# Shaping an antibody Fv against the endoribonuclease YoeB

An asparagine in a surface loop of bacterial YoeB offered an antibody hydrogen bonds through both its backbone and its side-chain amide. Beside this loop lay strands bearing hydrophobic and basic side chains.

Target sequence: MASFLSKQAKKDAKKIASSGLKSQAQTLLEILQTNPYQPPYEKLVGNLAGYYSRRINIQHRLVYEIHEQERIVRVLRMWTHYE

Starting Fv: VH: EVQLVESGAEVKKPGASVKVSCKASGYTFTDYGITWVRQAPGQGLEWMGWIFAGLEASNYAQRLQGRVTMTTDTSTSTAYMELRSLRSDDTAVYYCARGSSLKSRRDENGFAPWGQGTLVTVSS VL: DIQMTQSPSSLSASVGDRVTITCRASQSVDDVLNWYQQKPGKAPKLLISAASNLQSGVPSRFSGSGSGTDFTLTISSLQPDDFATYYCQQGDEKPLTFGQGTKLEIK

A model of the two together, with the target as the first chain:
Amino acid sequence: MASFLSKQAKKDAKKIASSGLKSQAQTLLEILQTNPYQPPYEKLVGNLAGYYSRRINIQHRLVYEIHEQERIVRVLRMWTHYE
Amino acid sequence: EVQLVESGAEVKKPGASVKVSCKASGYTFTDYGITWVRQAPGQGLEWMGWIFAGLEASNYAQRLQGRVTMTTDTSTSTAYMELRSLRSDDTAVYYCARGSSLKSRRDENGFAPWGQGTLVTVSS
Amino acid sequence: DIQMTQSPSSLSASVGDRVTITCRASQSVDDVLNWYQQKPGKAPKLLISAASNLQSGVPSRFSGSGSGTDFTLTISSLQPDDFATYYCQQGDEKPLTFGQGTKLEIK
């Protein structure tokens, strides 16, 4: 699957890299390209139903959606959980 | 306190459009989604869709696809719902409600608070 | 789409009664089930999230239970303020869907 970052996710990625988490984030992006359903992940609910989350570390999450027909994964945020 | 305040009631003719606003206060607007729900007179609640400014994403109920557009203005913390090509069966109270945040726990997925509702009447 | 069916559609009860309202989903929604109270002319109010999580400021006489497809809302001792319409809502899958409502009236 091909992965694409949203405009906001590109900004988030710069902050993640400057925080020393580049390799952890890159590992997740590689998993998304290979198998976006490979555990562990969280399926989000409520008005976030249809989105998924993975941990970059204890404080940071990567939020994405899967477009099965187009065979793409769109990364929406790389979010700090406590900020 | 967290509040959602909607625009005033509207009377429209069939074929027209309506745009309802929902001004949010008391929280970080981009951290949460805004859900739109309508209720026809004497009827139950119908989910219309949602918009999440912080995700640059929206999702609409399939029955409304092509007629509805949801937008936000982050500088004023305001969400908008526009419904086009109005029909008489679009007469309803239109609610906005705050959904989950990106930081919320799974068990915090309900909608709260709600706006006061905007009555839209479509008649010839 | 996940259909949510409430029972009963309406009921009459007296102050002090124990009231139970049920909600059935057409497929499992895990515990992603919310309950709302709505009074005439007012917006819905969230009472319970995640099947059993009582919201801040909601009286303890309200409780919720269930998982999967079958859920209940219970009012242990009905008060005058509790006469309203109650809705369940699943948040597990799009489109998000509501039950048809249960109208609770004074007997």
């Amino acid at each position: 699957m091909a992965s694409f970052l949203s405009k906001q996710a590109k900004k988030d990625a710069k902050k993640i890299a400057s925080s020393g988490l580049k390799s952890q984030a890159q590992t997740l992006l590689e998993i998304l390209q290979t198998n976006p359903y490979q555990p562990p992940y969280e399926k989000l609910v409520g008005n976030l139903a249809g989105y998924y989350s993975r941990r970059i570390n204890i404080q940071h999450r990567l939020v994405y959606e899967i477009h099965e027909q187009e065979r793409i994964v769109r990364v929406l945020r790389m979010w700090t959980h406590y900020e | 306190e967290v509040q959602l305040v909607e625009s005033g009631a509207e009377v429209k003719k069939p074929g027209a459009s309506v745009k309802v606003s929902c001004k949010a206060s008391g929280y970080t607007f981009t951290d949460y989604g805004i859900t739109w729900v309508r209720q026809a007179p004497g009827q139950g609640l119908e989910w219309m869709g949602w918009i999440f400014a912080g995700l640059e994403a929206s999702n609409y109920a399939q029955r409304l696809q092509g007629r509805v557009t949801m937008t936000t203005d982050t500088s004023t913390s305001t969400a908008y719902m526009e419904l086009r090509s109005l029909r008489s069966d679009d007469t309803a109270v239109y609610y906005c409600a705050r959904g989950s945040s990106l930081k919320s726990r799974r068990d915090e997925n309900g909608f709260a608070p709600w706006g006061q509702g905007t009555l839209v009447t479509v008649s010839s | 789409d996940i259909q949510m069916t409430q029972s009963p559609s309406s009921l009459s009860a007296s102050v002090g009664d124990r009231v139970t309202i049920t909600c059935r989903a057409s497929q499992s929604v895990d515990d992603v089930l919310n309950w709302y109270q709505q009074k005439p002319g007012k917006a819905p109010k969230l009472l319970i999230s995640a099947a059993s999580n009582l919201q801040s400021g909601v009286p303890s006489r309200f409780s919720g239970s269930g998982s999967g497809t079958d859920f209940t809302l219970t009012i242990s001792s009905l008060q005058p303020d509790d006469f309203a319409t109650y809705y369940c809502q699943q948040g597990d899958e799009k489109p998000l869907t509501f039950g048809q409502g249960t109208k609770l009236e004074i007997k």

All structures and effects on binding described here were estimates from computation, and none was measured. Residues were numbered sequentially along each chain, without an antibody numbering scheme. Each mutant was compared with the template, the best design up to that point.

Initially, heavy-chain CDR-H2 touched target Q8, N47, L48, Y51 and R77, while CDR-H3 reached K43, V45, N47, W79 and H81. The light chain met target V45 and G46.

## 1. Heavy-chain D31P

D31P was predicted to be harmless, and the template was kept. The CDR-H1 aspartate had only grazed target W79, and proline made no lasting contact, suggesting that little depended on this side chain.

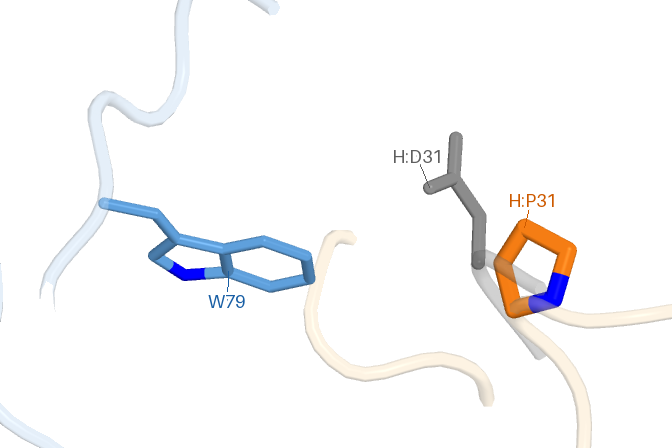
Heavy-chain D31P near target W79, with the old side chain gray, the new one orange and target residues blue. Each close-up shows one of several predicted models, with close polar atoms joined by dashes; the description keeps to bonds found in a majority of the models.

## 2. Heavy-chain W50N

W50N was predicted to be very helpful and became the template. In CDR-H2, tryptophan had lain against target N47 and Y51 and hydrogen-bonded to the N47 backbone. Asparagine kept that bond with far less bulk.

Light-chain L96 lost its packing on target G46, but the heavy chain gained hydrogen bonds from the G33 backbone to target N47 and from N59 to target Y51, against which heavy-chain L55 now rested. Removing the indole probably let the target loop settle more closely.

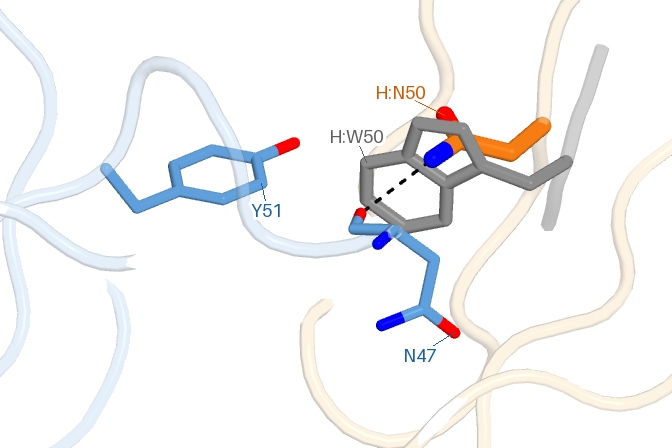
Heavy-chain W50N beside target N47 and Y51.

## 3. Heavy-chain L55A + light-chain D92V

L55A + D92V was predicted to be harmful. The CDR-H2 leucine had covered target Y51, L76 and R77; alanine retained only L76, adding a backbone hydrogen bond to R74. In CDR-L3, valine could not reproduce the aspartate's salt bridge to target K43. Hydrogen bonds to target N47 also disappeared, and new contacts elsewhere apparently did not compensate. Either mutation could have been responsible.

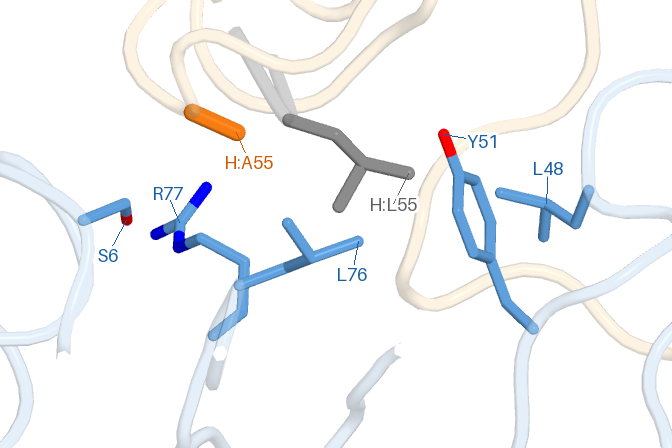
Heavy-chain L55A with target Y51, L76 and R77.

## 4. Heavy-chain N109G + light-chain V32I

For N109G + V32I, the prediction was strongly harmful. Both original residues, in CDR-H3 and CDR-L1, had touched target V45. Isoleucine still did, whereas glycine merely brushed G46. Heavy-chain R106 also left V45, hydrogen bonds to target N47 were lost, and heavy-chain R105 approached the like-charged target R61. A more flexible CDR-H3 may explain this, although the mutations were not separated.

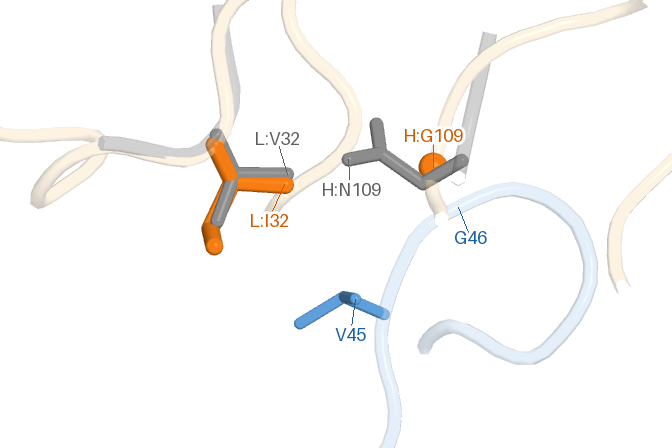
Light-chain V32I and heavy-chain N109G around target V45 and G46.

## 5. Heavy-chain F111Y + light-chain G91S

The pair F111Y + G91S was expected to be harmful. In CDR-L3, serine preserved the glycine's backbone hydrogen bond to target G46, but the CDR-H3 tyrosine lost most of the phenylalanine's contact with N47. Heavy-chain S100, N109 and L55 lost contacts too. Both mutations added a hydroxyl beside the target loop, where room may have been scarce.

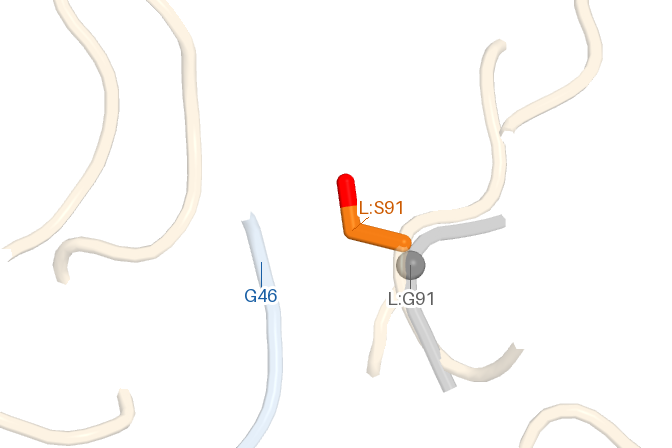
Light-chain G91S next to target G46.

## 6. Heavy-chain E56G + K103D

E56G + K103D was predicted to be helpful and was carried forward. The CDR-H2 glutamate had only skimmed the target, and glycine made no stable contact. In CDR-H3, lysine had rested on target W79, whereas aspartate hydrogen-bonded to W79, H81 and the Y82 backbone and also lay against H81. A short carboxylate plausibly suited these hydrogen-bond donors better than an amine did, although the glycine may have contributed.

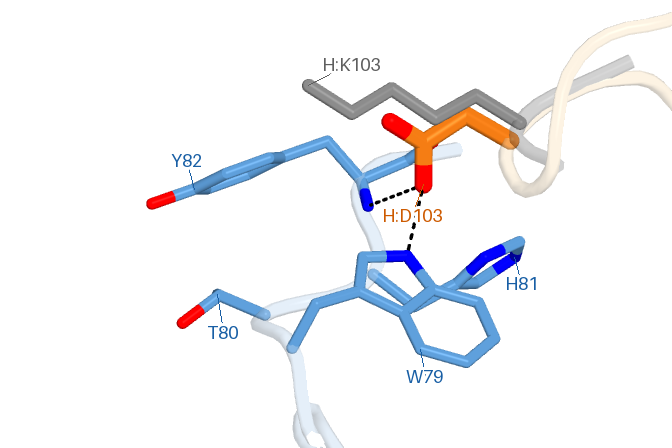
Heavy-chain K103D with target W79, H81 and Y82.

## 7. Heavy-chain D103F

D103F appeared harmless in the prediction, leaving the template unchanged. The aspartate's hydrogen bonds gave way to a ring lying against target R61, W79, T80 and H81, while heavy-chain L55 and L102 reached target V63. Broad aromatic contact evidently could substitute for the polar network.

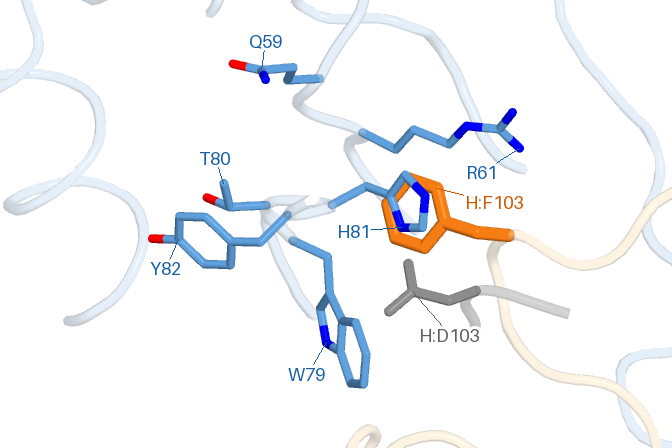
Heavy-chain D103F among target R61, W79, T80 and H81.

## 8. Heavy-chain L102T + light-chain L96R

L102T + L96R was predicted to be very harmful, and the complex could not be modelled with confidence. The CDR-H3 leucine had contacted target L48 and W79, while the CDR-L3 leucine lay lightly against G46 and A49. Lost hydrophobic surface or a bulky charge beside the loop could have been the cause, but no reliable contacts were available to decide.

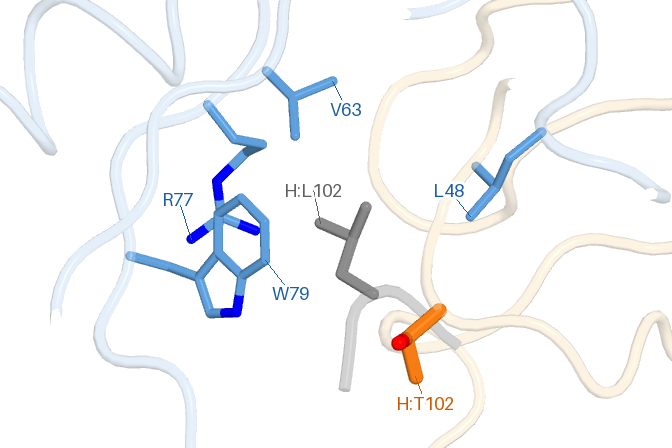
Heavy-chain L102T, superimposed on the template's pose, with target L48, V63, R77 and W79.

## 9. Heavy-chain S100Y

The prediction for S100Y was harmful. This CDR-H3 position kept its backbone hydrogen bond to target N47, and the ring added contact with V45 and L48. However, heavy-chain D103 lost its hydrogen bond to target W79, suggesting that the added bulk shifted the rest of CDR-H3.

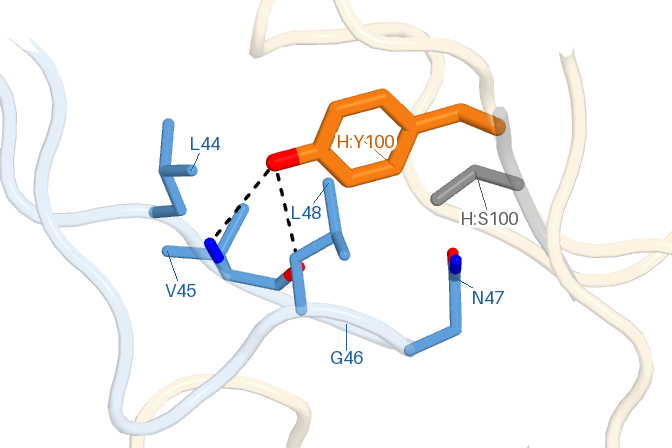
Heavy-chain S100Y beside target V45, N47 and L48.

## 10. Heavy-chain G33Y

G33Y was expected to be severely harmful, with no trustworthy binding arrangement found. The CDR-H1 glycine had sat just within reach of target N47, so a tyrosine probably occupied space that the target loop needed.

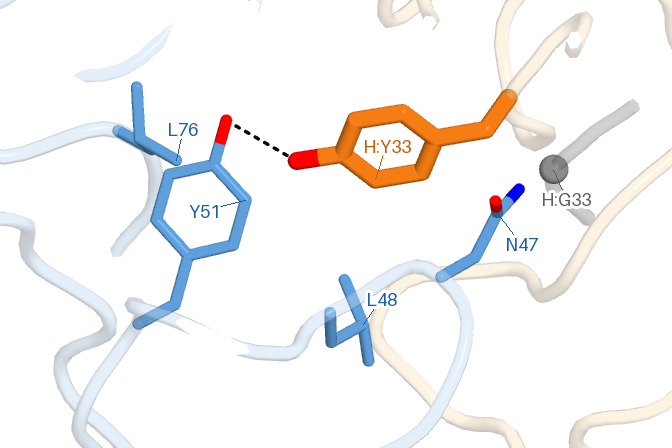
Heavy-chain G33Y with target N47, L48 and Y51.

## 11. Heavy-chain F52I + G54S

F52I + G54S was predicted to be helpful, giving a new template. In CDR-H2, isoleucine took over the phenylalanine's contact with target L48. Serine kept the glycine's backbone hydrogen bond to R77 and additionally touched W79. Heavy-chain L55 gained target Y51 and V63, and heavy-chain D103 closed against W79, although heavy-chain N50 lost packing on target N47. Together, the mutations seemed to seat CDR-H2 better on the hydrophobic surface.

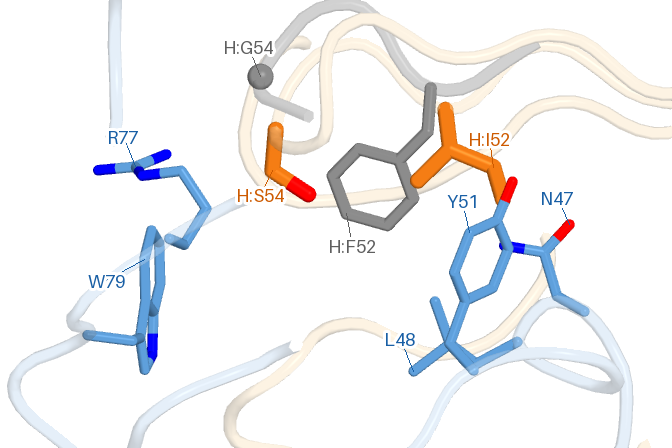
Heavy-chain F52I + G54S facing target L48, R77 and W79.

## 12. Heavy-chain L55Y + L102Y

L55Y + L102Y came out as harmful in the prediction. Y55 traded target R77 for L48 and W79, while Y102 kept W79 but gave up L48 and V63. Heavy-chain D103 lost its hydrogen bonds to target W79 and Y82. The rings may have crowded a patch that the leucines had shared comfortably.

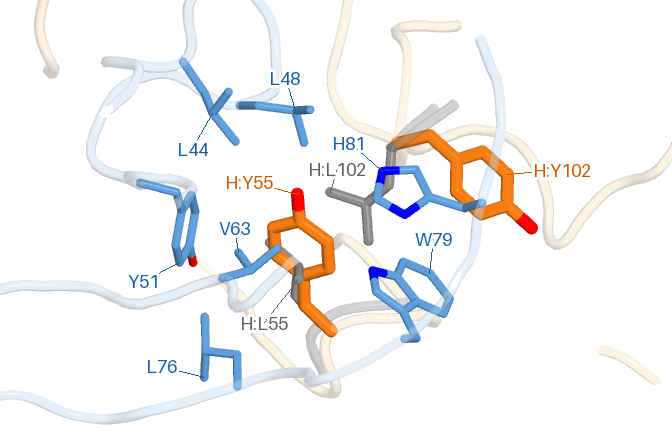
Heavy-chain L55Y + L102Y over target L48, Y51, V63, L76 and W79.

## 13. Light-chain D92Y

D92Y was predicted to be harmless and was not adopted. Tyrosine kept the backbone hydrogen bond to target K43 and replaced the salt bridge by lying along the lysine. The charge thus seemed dispensable when another contact took its place.

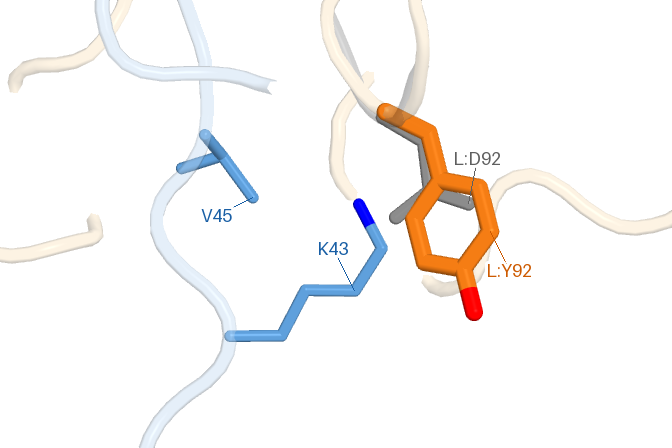
Light-chain D92Y near target K43 and V45.

## 14. Heavy-chain S101Q + light-chain D92E

A harmful effect was predicted for S101Q + D92E. In CDR-H3, glutamine, like serine, scarcely reached target L48. Glutamate retained the salt bridge to target K43 but lost the backbone hydrogen bond. Heavy-chain S100 and D103 also lost hydrogen bonds to target N47, W79 and Y82, so either longer side chain may have displaced CDR-H3.

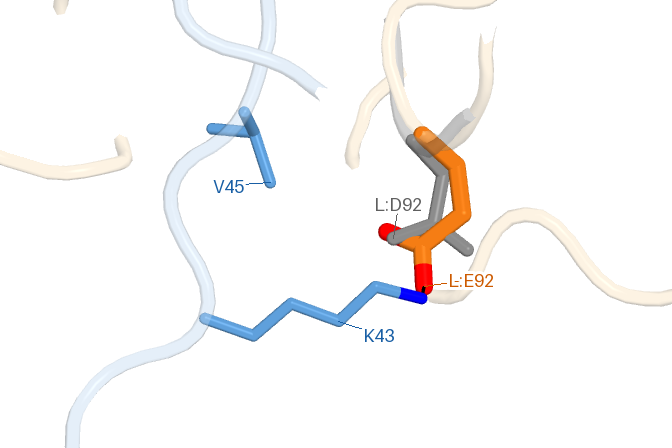
Light-chain D92E near target K43 and V45.

## 15. Heavy-chain L102F + D103V

L102F + D103V was computed to be harmful. Phenylalanine preserved the leucine's contacts with target L48, V63 and W79, but valine abandoned those of the aspartate with W79, H81 and Y82. Lacking both hydrogen-bonding groups and an aromatic ring's reach, valine was the likelier cause, though it was not tested alone.

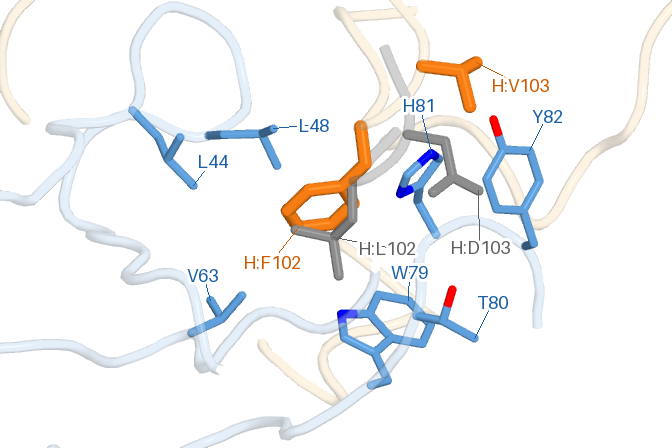
Heavy-chain L102F + D103V with target L48, V63, W79, H81 and Y82.

## 16. Heavy-chain I52Y

I52Y was predicted to be harmful. Tyrosine still met target L48, and the heavy chain gained contacts with N47. However, heavy-chain L55 withdrew from target Y51 and V63, and heavy-chain D103 stopped packing on W79. This reversed gains that had accompanied F52I + G54S, suggesting that a ring here obstructed its neighbours.

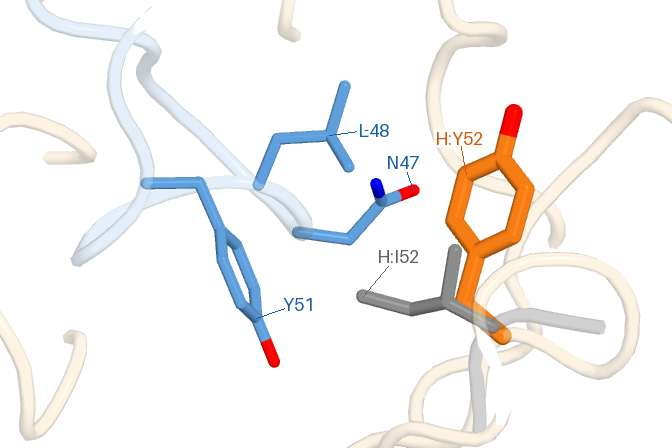
Heavy-chain I52Y beside target N47, L48 and Y51.

## 17. Heavy-chain N50W + D103F

N50W + D103F was expected to be very harmful. The restored tryptophan pressed against target N47 and A49 without the asparagine's hydrogen bond, while phenylalanine again covered R61, W79, T80 and H81. Light-chain D92 lost its backbone hydrogen bond to target K43. Since D103F alone had been predicted harmless on an earlier template, the tryptophan probably bore most of the cost.

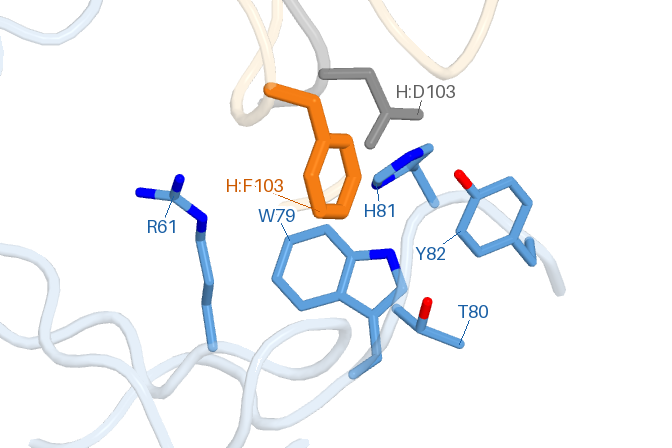
Heavy-chain D103F with target R61, W79, T80 and H81.

## 18. Heavy-chain G33F

The predicted effect of G33F was strongly harmful. Where glycine had hardly touched target N47, the ring contacted N47, L48 and Y51. In turn, heavy-chain I52, S54 and L55 lost their respective contacts with target L48, R77 and Y51. The ring apparently wedged CDR-H2 away, consistent with the crowding inferred for tyrosine.

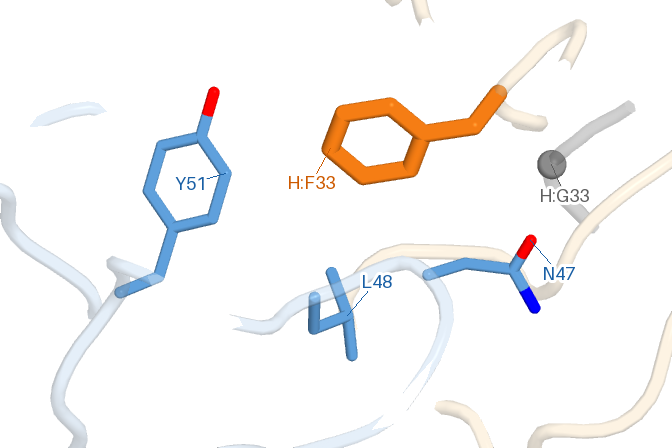
Heavy-chain G33F against target N47, L48 and Y51.

## The final design and the preferences of YoeB

The best design carried heavy-chain W50N + F52I + G54S + E56G + K103D and the original light chain. Its interface was modelled with confidence, and it was predicted to bind far better than the starting Fv.

Final Fv: VH: EVQLVESGAEVKKPGASVKVSCKASGYTFTDYGITWVRQAPGQGLEWMGNIIASLGASNYAQRLQGRVTMTTDTSTSTAYMELRSLRSDDTAVYYCARGSSLDSRRDENGFAPWGQGTLVTVSS VL: DIQMTQSPSSLSASVGDRVTITCRASQSVDDVLNWYQQKPGKAPKLLISAASNLQSGVPSRFSGSGSGTDFTLTISSLQPDDFATYYCQQGDEKPLTFGQGTKLEIK

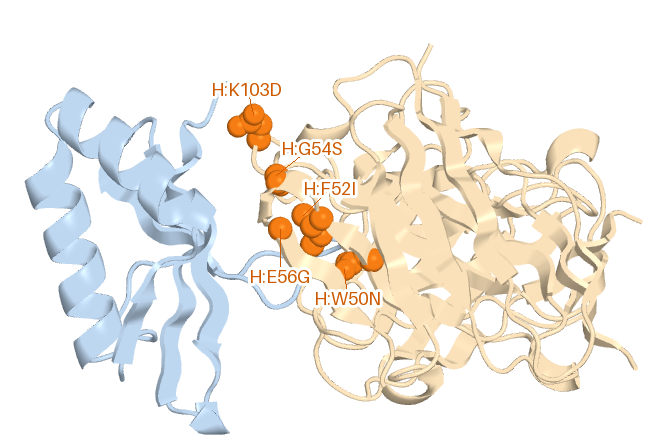
The final complex, with the target pale blue, the Fv pale orange and side chains that differ from the start as orange spheres.

Above all, the predictions favored room and hydrogen bonds for the target loop around N47. Heavy-chain G33, N50 and S100 supplied these, with heavy-chain F111 and light-chain G91 alongside. Heavy-chain R106 and N109 and light-chain V32 enclosed target V45.

The neighbouring surface of target L48, Y51, V63, L76 and W79 was best served by aliphatic heavy-chain I52, L55 and L102, with S54 bonding to target R77 and N59 to Y51. The edges allowed a choice: aspartate or phenylalanine at heavy-chain 103, facing target W79 and H81, and aspartate or tyrosine at light-chain 92, facing target K43.

The predictions disfavored aromatic bulk at heavy-chain 33, 50, 52 and 100 and, less certainly because they came in pairs, mutations that shortened heavy-chain L55, L102 or N109. Added contacts were a poor guide whenever they displaced those already holding the target.